Editing a minibinder against an Lcl C-terminal domain-containing protein from Pseudoalteromonas

Target sequence: MKLKLLYALATISLSFNIAAAQTCYDGADTTTPTDRFTINTDGTVSDTETGLMWQRCSYGQTYNTETKLCEGSTPSLTWQEALRGAKNDTTADYDDWQMPNIKELASILEHSCTEPSINEEVFFGTKLQNYWSNTSGVSTMSSAWVYQFDSGLNSLHAKTSNVYLRLVRYEE

Starting minibinder, 82 residues: MTIEELFKLATDVMYQVPLKTAQDRKAMKLLNEATVSLAMVEDMSDEEAEKAYKKGLKNVKKVKKMYPKLLADLAKKHGVDV

Predicted structure:
């Protein structure tokens, strides 16, 4: 415990501050260096290595083009709600946003870091929690793969679980 | 082949296709469109679900042209014909 002790009494602040900074390992190669990405002005990021375009914000937030920050709450969603959320999203006037598959989601992990395992300069406010992929368990179709962005580990989660979402599209 | 069988096949193909070349990216886009549409059939009318199935099957057949041995091996694994 280092940055802040949470006291409940005199404050209505319900913030349970997780003040841990990202931890990066000097001996590990950076896998998502910032110069791999073109930061667009509309809240999207073009990944020059994969040809993918990502939203900079987690699903549910709005990119503020003036402050260049993500604003608002990030809901956790069931797998079906995430599919519907992706289908209905029109960020930056694109209509082909998708929940990423497990390989696309893995491509933005920063393997040299934890808490989060993502380039925070490019992707803001990533939850230290699970993010959905559209990839079902082949032997367990009631579950889908997630990546946990505190550690960069994957696992299967029941599709009825509430999990976070980041949207992707293919840049043509 | 059933919707569930097509969905499982497309998912397994997505596992096996890398994400390195322009062909890989084209295949991955086709597989995503198929798997997402098929995953949403619970929200569809029967007519919409049939369209999603036909489109998904067309997409998987396009991927078969790109990776014919992979599709043959995985179709055999899943007991389906593509």

The binder meets the target with its first two helices and the loop between them. The site includes the target's helical residues Trp79, Gln80, Leu83 and Ile102 to Glu104, neighbouring Asn101, the loop from Asn134 to Met141, and Tyr170 on a strand. All structures and binding effects here are computed predictions, not measurements. Each candidate is made from the current lead, initially the starting design, and compared with it. Edits always refer to binder residues.

Problem 1. What happens with Leu19Lys in the connecting loop and Met40Phe in helix 2?

Solution. The modelled interaction gets much weaker. The binder shifts to another pose: position 19 leaves target Glu104, and position 40 trades target Leu83, Arg84 and Lys87 for Ile102, Lys103 and Thr135. Either the new charge or the rigid ring could be responsible.

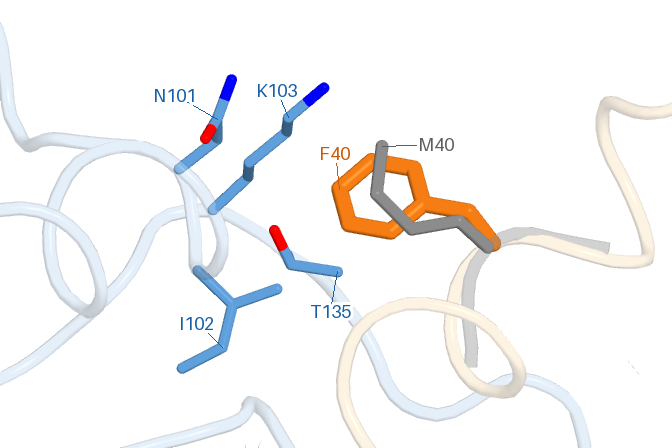
Met40Phe near target Ile102, Lys103 and Thr135, with the old side chain gray, the new one orange and target residues blue. Each close-up shows one of several predicted models, with close polar atoms joined by dashes; a bond that most other predictions lack is treated as absent in the text.

Problem 2. How does a candidate with Tyr15Thr in helix 1 and Lys29Arg in helix 2 fare?

Solution. Predicted binding is essentially unchanged, so the lead stays. Thr15 keeps the hydrogen bond to target Lys103, which uses the binder's backbone and needs no ring. Arg29, long and positive like lysine, still rests on target Tyr170.

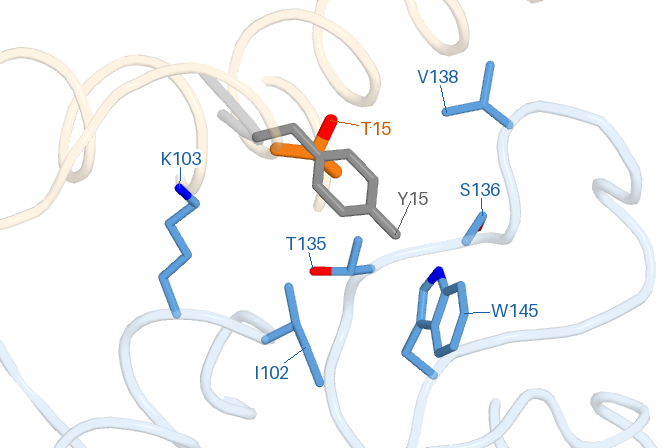
Tyr15Thr beside target Ile102, Lys103 and Trp145.

Problem 3. What follows from Phe7Asp in helix 1, with Lys29Asn and Asn32Arg in helix 2?

Solution. The result is a far weaker modelled interaction. Asp7 touches target Met141 but loses the phenylalanine's packing on Ser136. Asn29 and Arg32 both hydrogen-bond to target Gln98, and Arg32 forms a salt bridge with Glu104 but gives up the bond to Asn101. The new polar contacts may not repay the lost ring or the added bulk at 32.

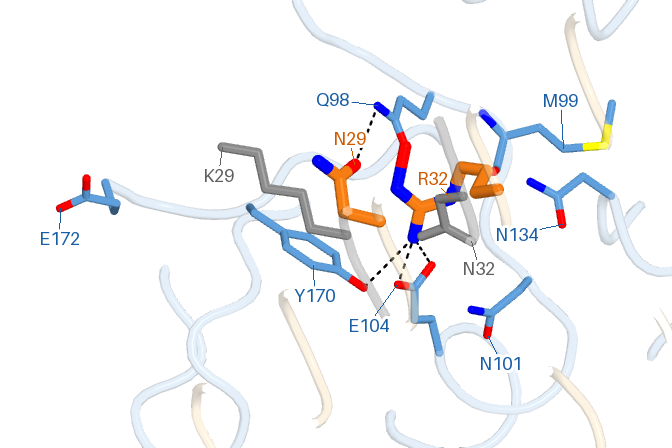
Asn32Arg and Lys29Asn among target Gln98, Glu104 and Tyr170.

Problem 4. What is the effect of Met14Leu in helix 1, plus Thr35Asn and Val36Tyr in helix 2?

Solution. The modelled interaction holds about level, and the edits are not kept. Leu14 lies against target Asn101 as methionine does. Asn35 bonds to the backbone of target Ser136, and Tyr36 adds Trp79 to its packing on Leu83. Binder Ala39, however, loses target Trp79 and Gln80, so gains and losses may cancel.

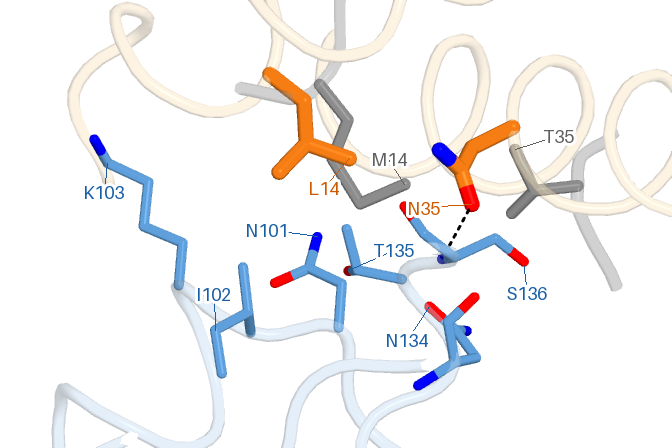
Met14Leu and Thr35Asn near target Asn101, Thr135 and Ser136.

Problem 5. What does Asn32Ser do on its own?

Solution. It strengthens the modelled interaction, and this candidate becomes the current lead. Serine keeps the hydrogen bond to target Asn101 and drops the one to Glu104. Binder Met14 now reaches target Thr135, while binder Tyr15 bonds to the backbone of target Ser136 and Val138. A smaller polar side chain may let helix 1 settle against that loop.

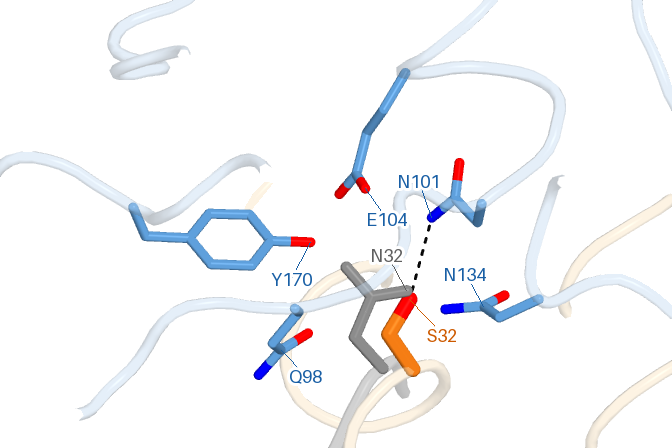
Asn32Ser with target Asn101, Glu104 and Tyr170.

Problem 6. How does the lead respond to Phe7Tyr in helix 1?

Solution. Predicted binding weakens. The ring still packs on target Ser136 and Met141, and its new hydroxyl allows hydrogen bonds to Asn134 and Ser136. Meanwhile binder Tyr15 loses its bonds to the same target loop. A hydroxyl must shed water to enter an interface, and here it may also disturb neighbouring contacts.

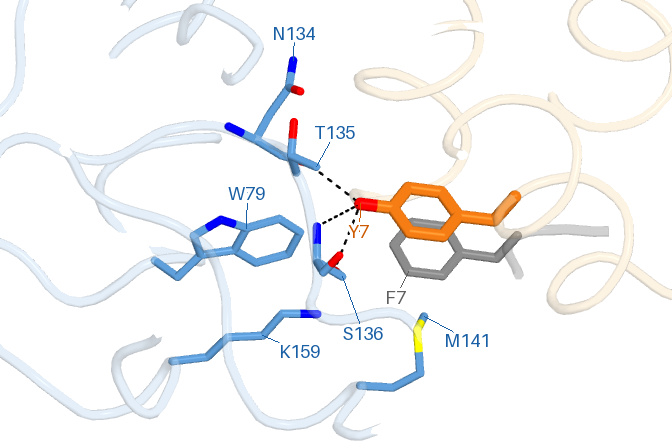
Phe7Tyr beside target Asn134, Ser136 and Met141.

Problem 7. What comes of Lys8Leu in helix 1 together with His78Val in helix 4?

Solution. The modelled interaction is weaker. Leu8 contacts target Met141 just as lysine does, and Val78 loses the histidine's faint touch on target Val138. Binder Ser32 also switches its bond from target Asn101 to Gln98. The small local changes do not clearly explain the decline.

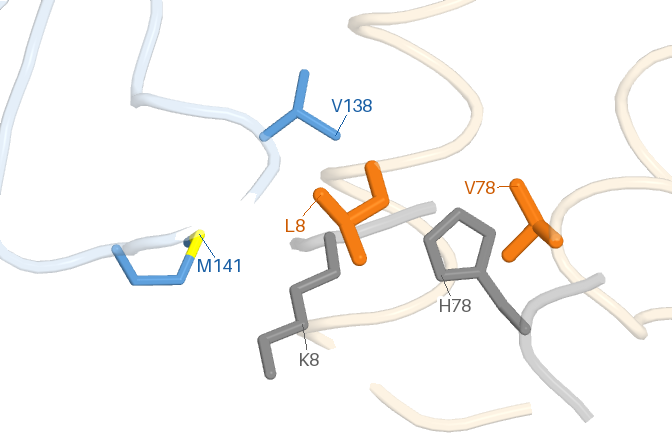
Lys8Leu and His78Val with target Val138 and Met141.

Problem 8. What if Leu19Lys in the loop is paired with Lys29Glu in helix 2?

Solution. Predicted strength stays about the same, and the lead is retained. The pose differs, though: Lys19 lies on target Ser151 and Leu153, and position 29 leaves target Tyr170 for Thr31 and His111. Both candidates with Lys19 move, which suggests that a positive charge near target Lys103 may unsettle the original arrangement.

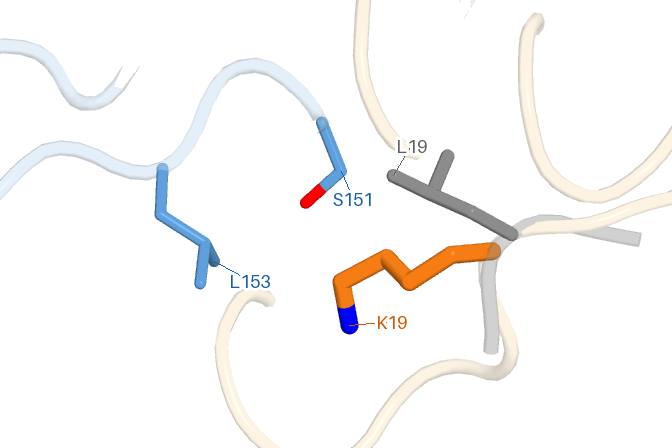
Leu19Lys with target Ser151 and Leu153.

Problem 9. What results from Tyr15Phe in helix 1, with Lys29Asn and Ser32Val in helix 2?

Solution. The modelled interaction weakens sharply. Phe15 keeps the backbone bond to target Lys103 but, lacking a hydroxyl, loses the bonds to Ser136, Val138 and Trp145. Val32 touches target Asn134 and has no polar group to offer Asn101. Asn29 again bonds to target Gln98. Lost hydrogen bonding is a plausible cause, though no single edit can be blamed.

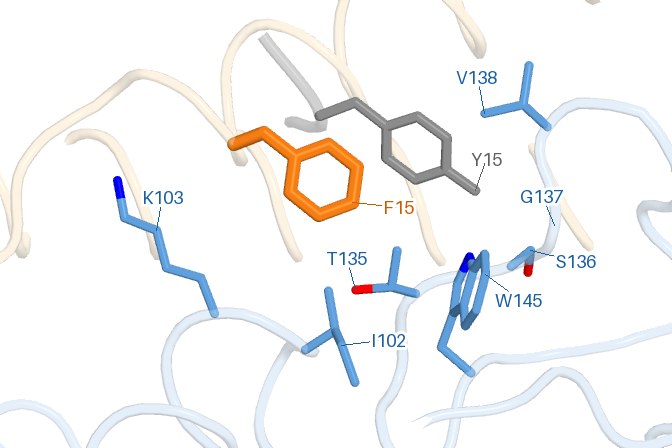
Tyr15Phe near target Lys103, Ser136, Val138 and Trp145.

Problem 10. Where do Met14Tyr in helix 1 and Ser32Trp in helix 2 take the design?

Solution. Predicted binding falls a long way, and the binder cannot be placed reliably. In the lead, both positions contact target Asn101. Two large rings probably crowd that spot, although there is no trustworthy structure to confirm it.

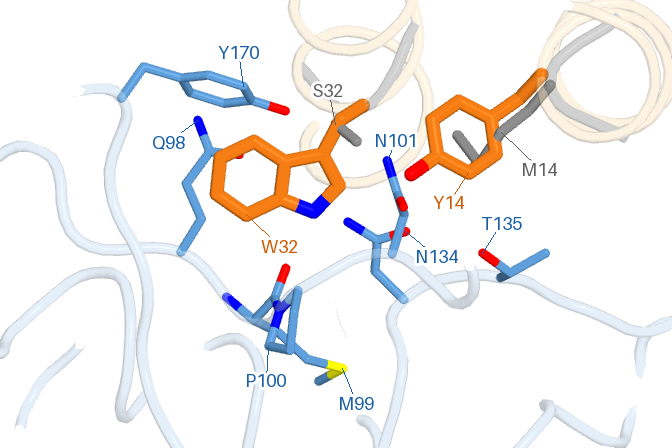
Met14Tyr and Ser32Trp overlaid on the lead's pose, near target Asn101, Asn134 and Tyr170.

Problem 11. How do two loop edits, Leu19Gln and Glu42Tyr, affect the lead?

Solution. Together they weaken the modelled interaction. Gln19 packs on target Lys103, which leucine only grazes. Tyr42, however, finds no lasting partner, whereas glutamate hydrogen-bonds to target Gln80 and pairs with the positive Arg84. Removing that acid is the likelier cost.

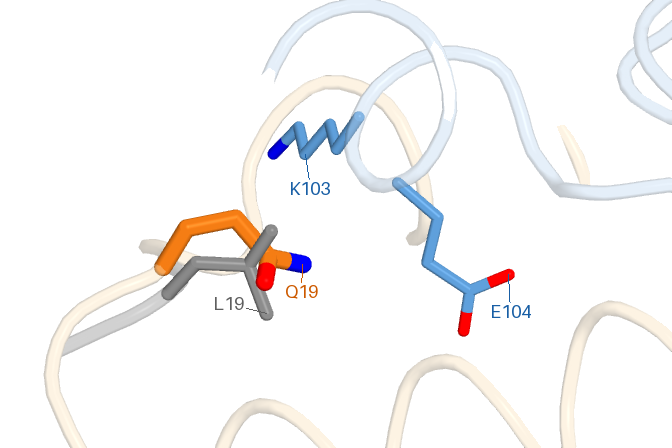
Leu19Gln beside target Lys103 and Glu104.

Problem 12. What about Asp12Tyr in helix 1, with the loop edits Pro18Val and Glu42Met?

Solution. The modelled interaction becomes far weaker, with no dependable pose. In the lead, Asp12 lies on target Val138, Pro18 brushes target Lys103, and Glu42 engages target Gln80 and Arg84. Added bulk, the loss of proline's stiffness and the missing charge could each contribute.

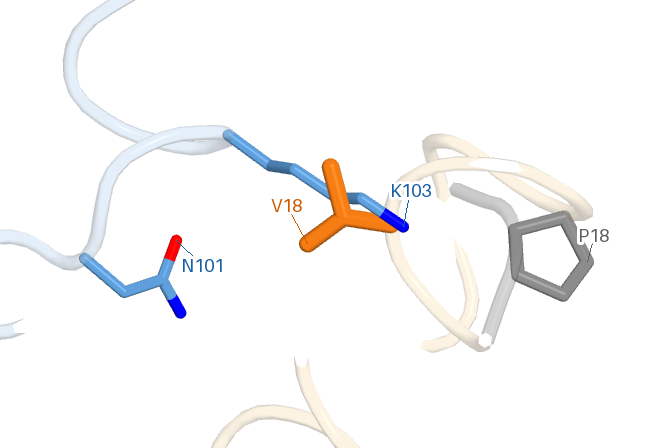
Pro18Val overlaid on the lead's pose, near target Asn101 and Lys103.

Problem 13. What happens when Glu42Met is combined with Asp12Asn?

Solution. This candidate is predicted to bind more weakly than the lead. Asn12 preserves the contact with target Val138. Met42 touches target Gln80 but forms neither the hydrogen bond nor the salt bridge to Arg84. This again points to the value of glutamate here, although position 42 is never edited alone.

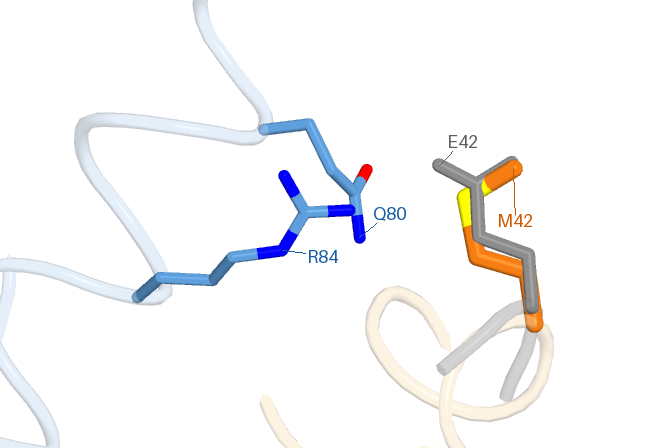
Glu42Met with target Gln80 and Arg84.

Problem 14. What do Gln16Lys in helix 1 and Val41Ala in helix 2 bring?

Solution. The modelled interaction gets stronger, and both edits pass into the current lead. Position 16 only skims target Lys103 before and after, and position 41 has no stable target contact. Elsewhere, binder Tyr15 shifts from target Thr135 and Ser136 toward Ile102, and binder Leu19 gains target Thr50. The contacts leave the gain unexplained; it may be indirect, since alanine suits a helix better than valine does.

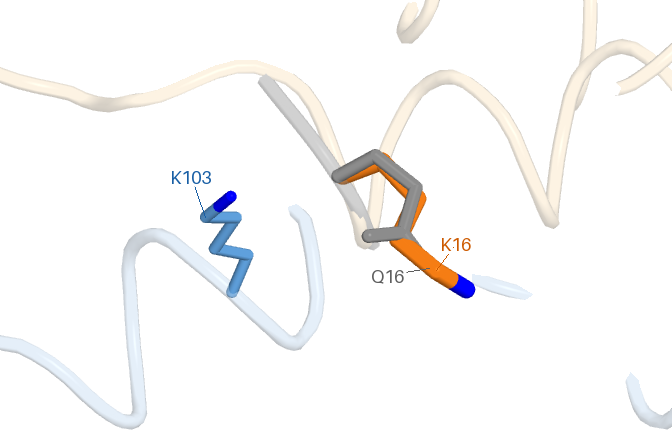
Gln16Lys near target Lys103.

Problem 15. How does Met14Asp in helix 1 fare alone?

Solution. It gives a weaker modelled interaction. Aspartate replaces the packing on target Asn101 with a hydrogen bond and adds a salt bridge to Lys103. Next door, binder Tyr15 loses its backbone bond to target Lys103 and its packing on Ile102. Since leucine is tolerated in an earlier candidate, nonpolar packing seems to suit this position better than a charge that must shed water.

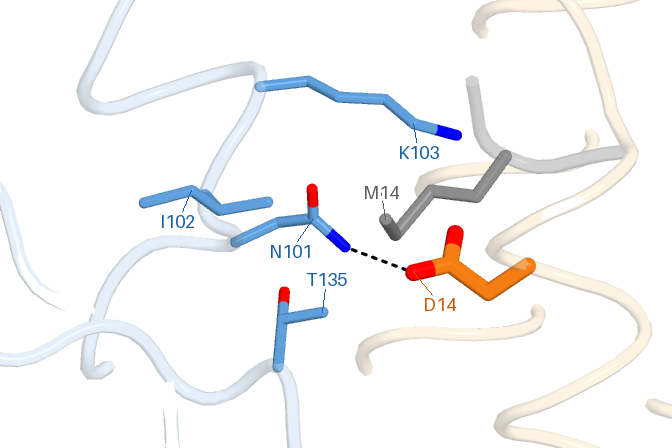
Met14Asp beside target Asn101, Ile102 and Lys103.

Problem 16. What is the outcome of Arg25Asn and Ser32Asn in helix 2, with Met66Leu in helix 3?

Solution. The modelled interaction strengthens, and the candidate takes the lead. Asn25 keeps a bond to the backbone of target Thr50, gives up Gly51 and Glu171, and packs on Tyr170. Ser32 has only faint contacts by this stage, whereas Asn32 hydrogen-bonds to target Asn101 and Tyr170. Leu66 stays clear of the target. The credit cannot be divided, but the return of asparagine suggests that the best small polar residue at 32 depends on its surroundings.

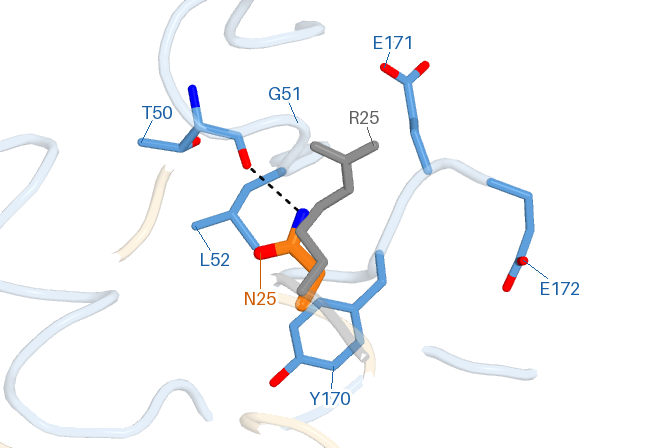
Arg25Asn near target Thr50, Gly51, Tyr170 and Glu171.

This last lead is the best design overall, with a confidently modelled interface and much stronger predicted binding than the start. Its net edits are Gln16Lys, Arg25Asn, Val41Ala and Met66Leu.

Final sequence: MTIEELFKLATDVMYKVPLKTAQDNKAMKLLNEATVSLAMAEDMSDEEAEKAYKKGLKNVKKVKKLYPKLLADLAKKHGVDV

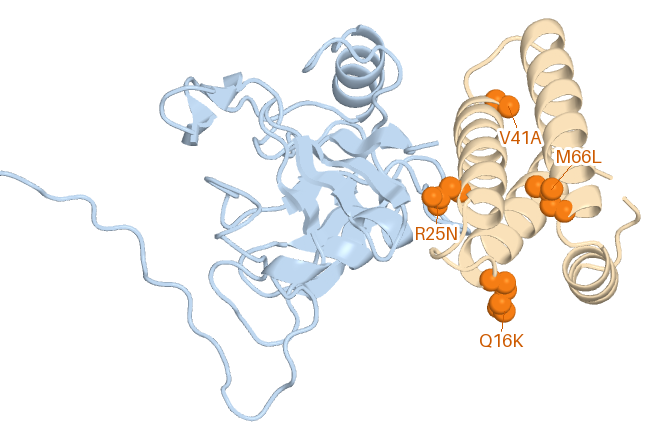
The final complex, with the target pale blue, the binder pale orange and side chains that differ from the start as orange spheres.

The predictions favor a binder centred on target Asn101 and Lys103. Asn101 is best met by a flexible nonpolar side chain at binder position 14 and a small hydrogen-bonding one, serine or asparagine, at 32. Lys103 takes backbone hydrogen bonds from binder residues 14, 15 and 17. On one flank, binder Phe7 and Thr11 cover the target's Ser136 to Met141 loop. On the other, binder Asn25, Met28 and Lys29 surround target Tyr170, while the nonpolar Val36 and Met40 rest on target Leu83 and Trp79.

The models disfavor tyrosine at 7 and aspartate at 14, despite their extra polar bonds. Evidence from combined edits also argues against bulky or nonpolar residues at 32, lysine at 19 if the pose is to be kept, and replacing Glu42, although that residue is not among the final design's main contacts.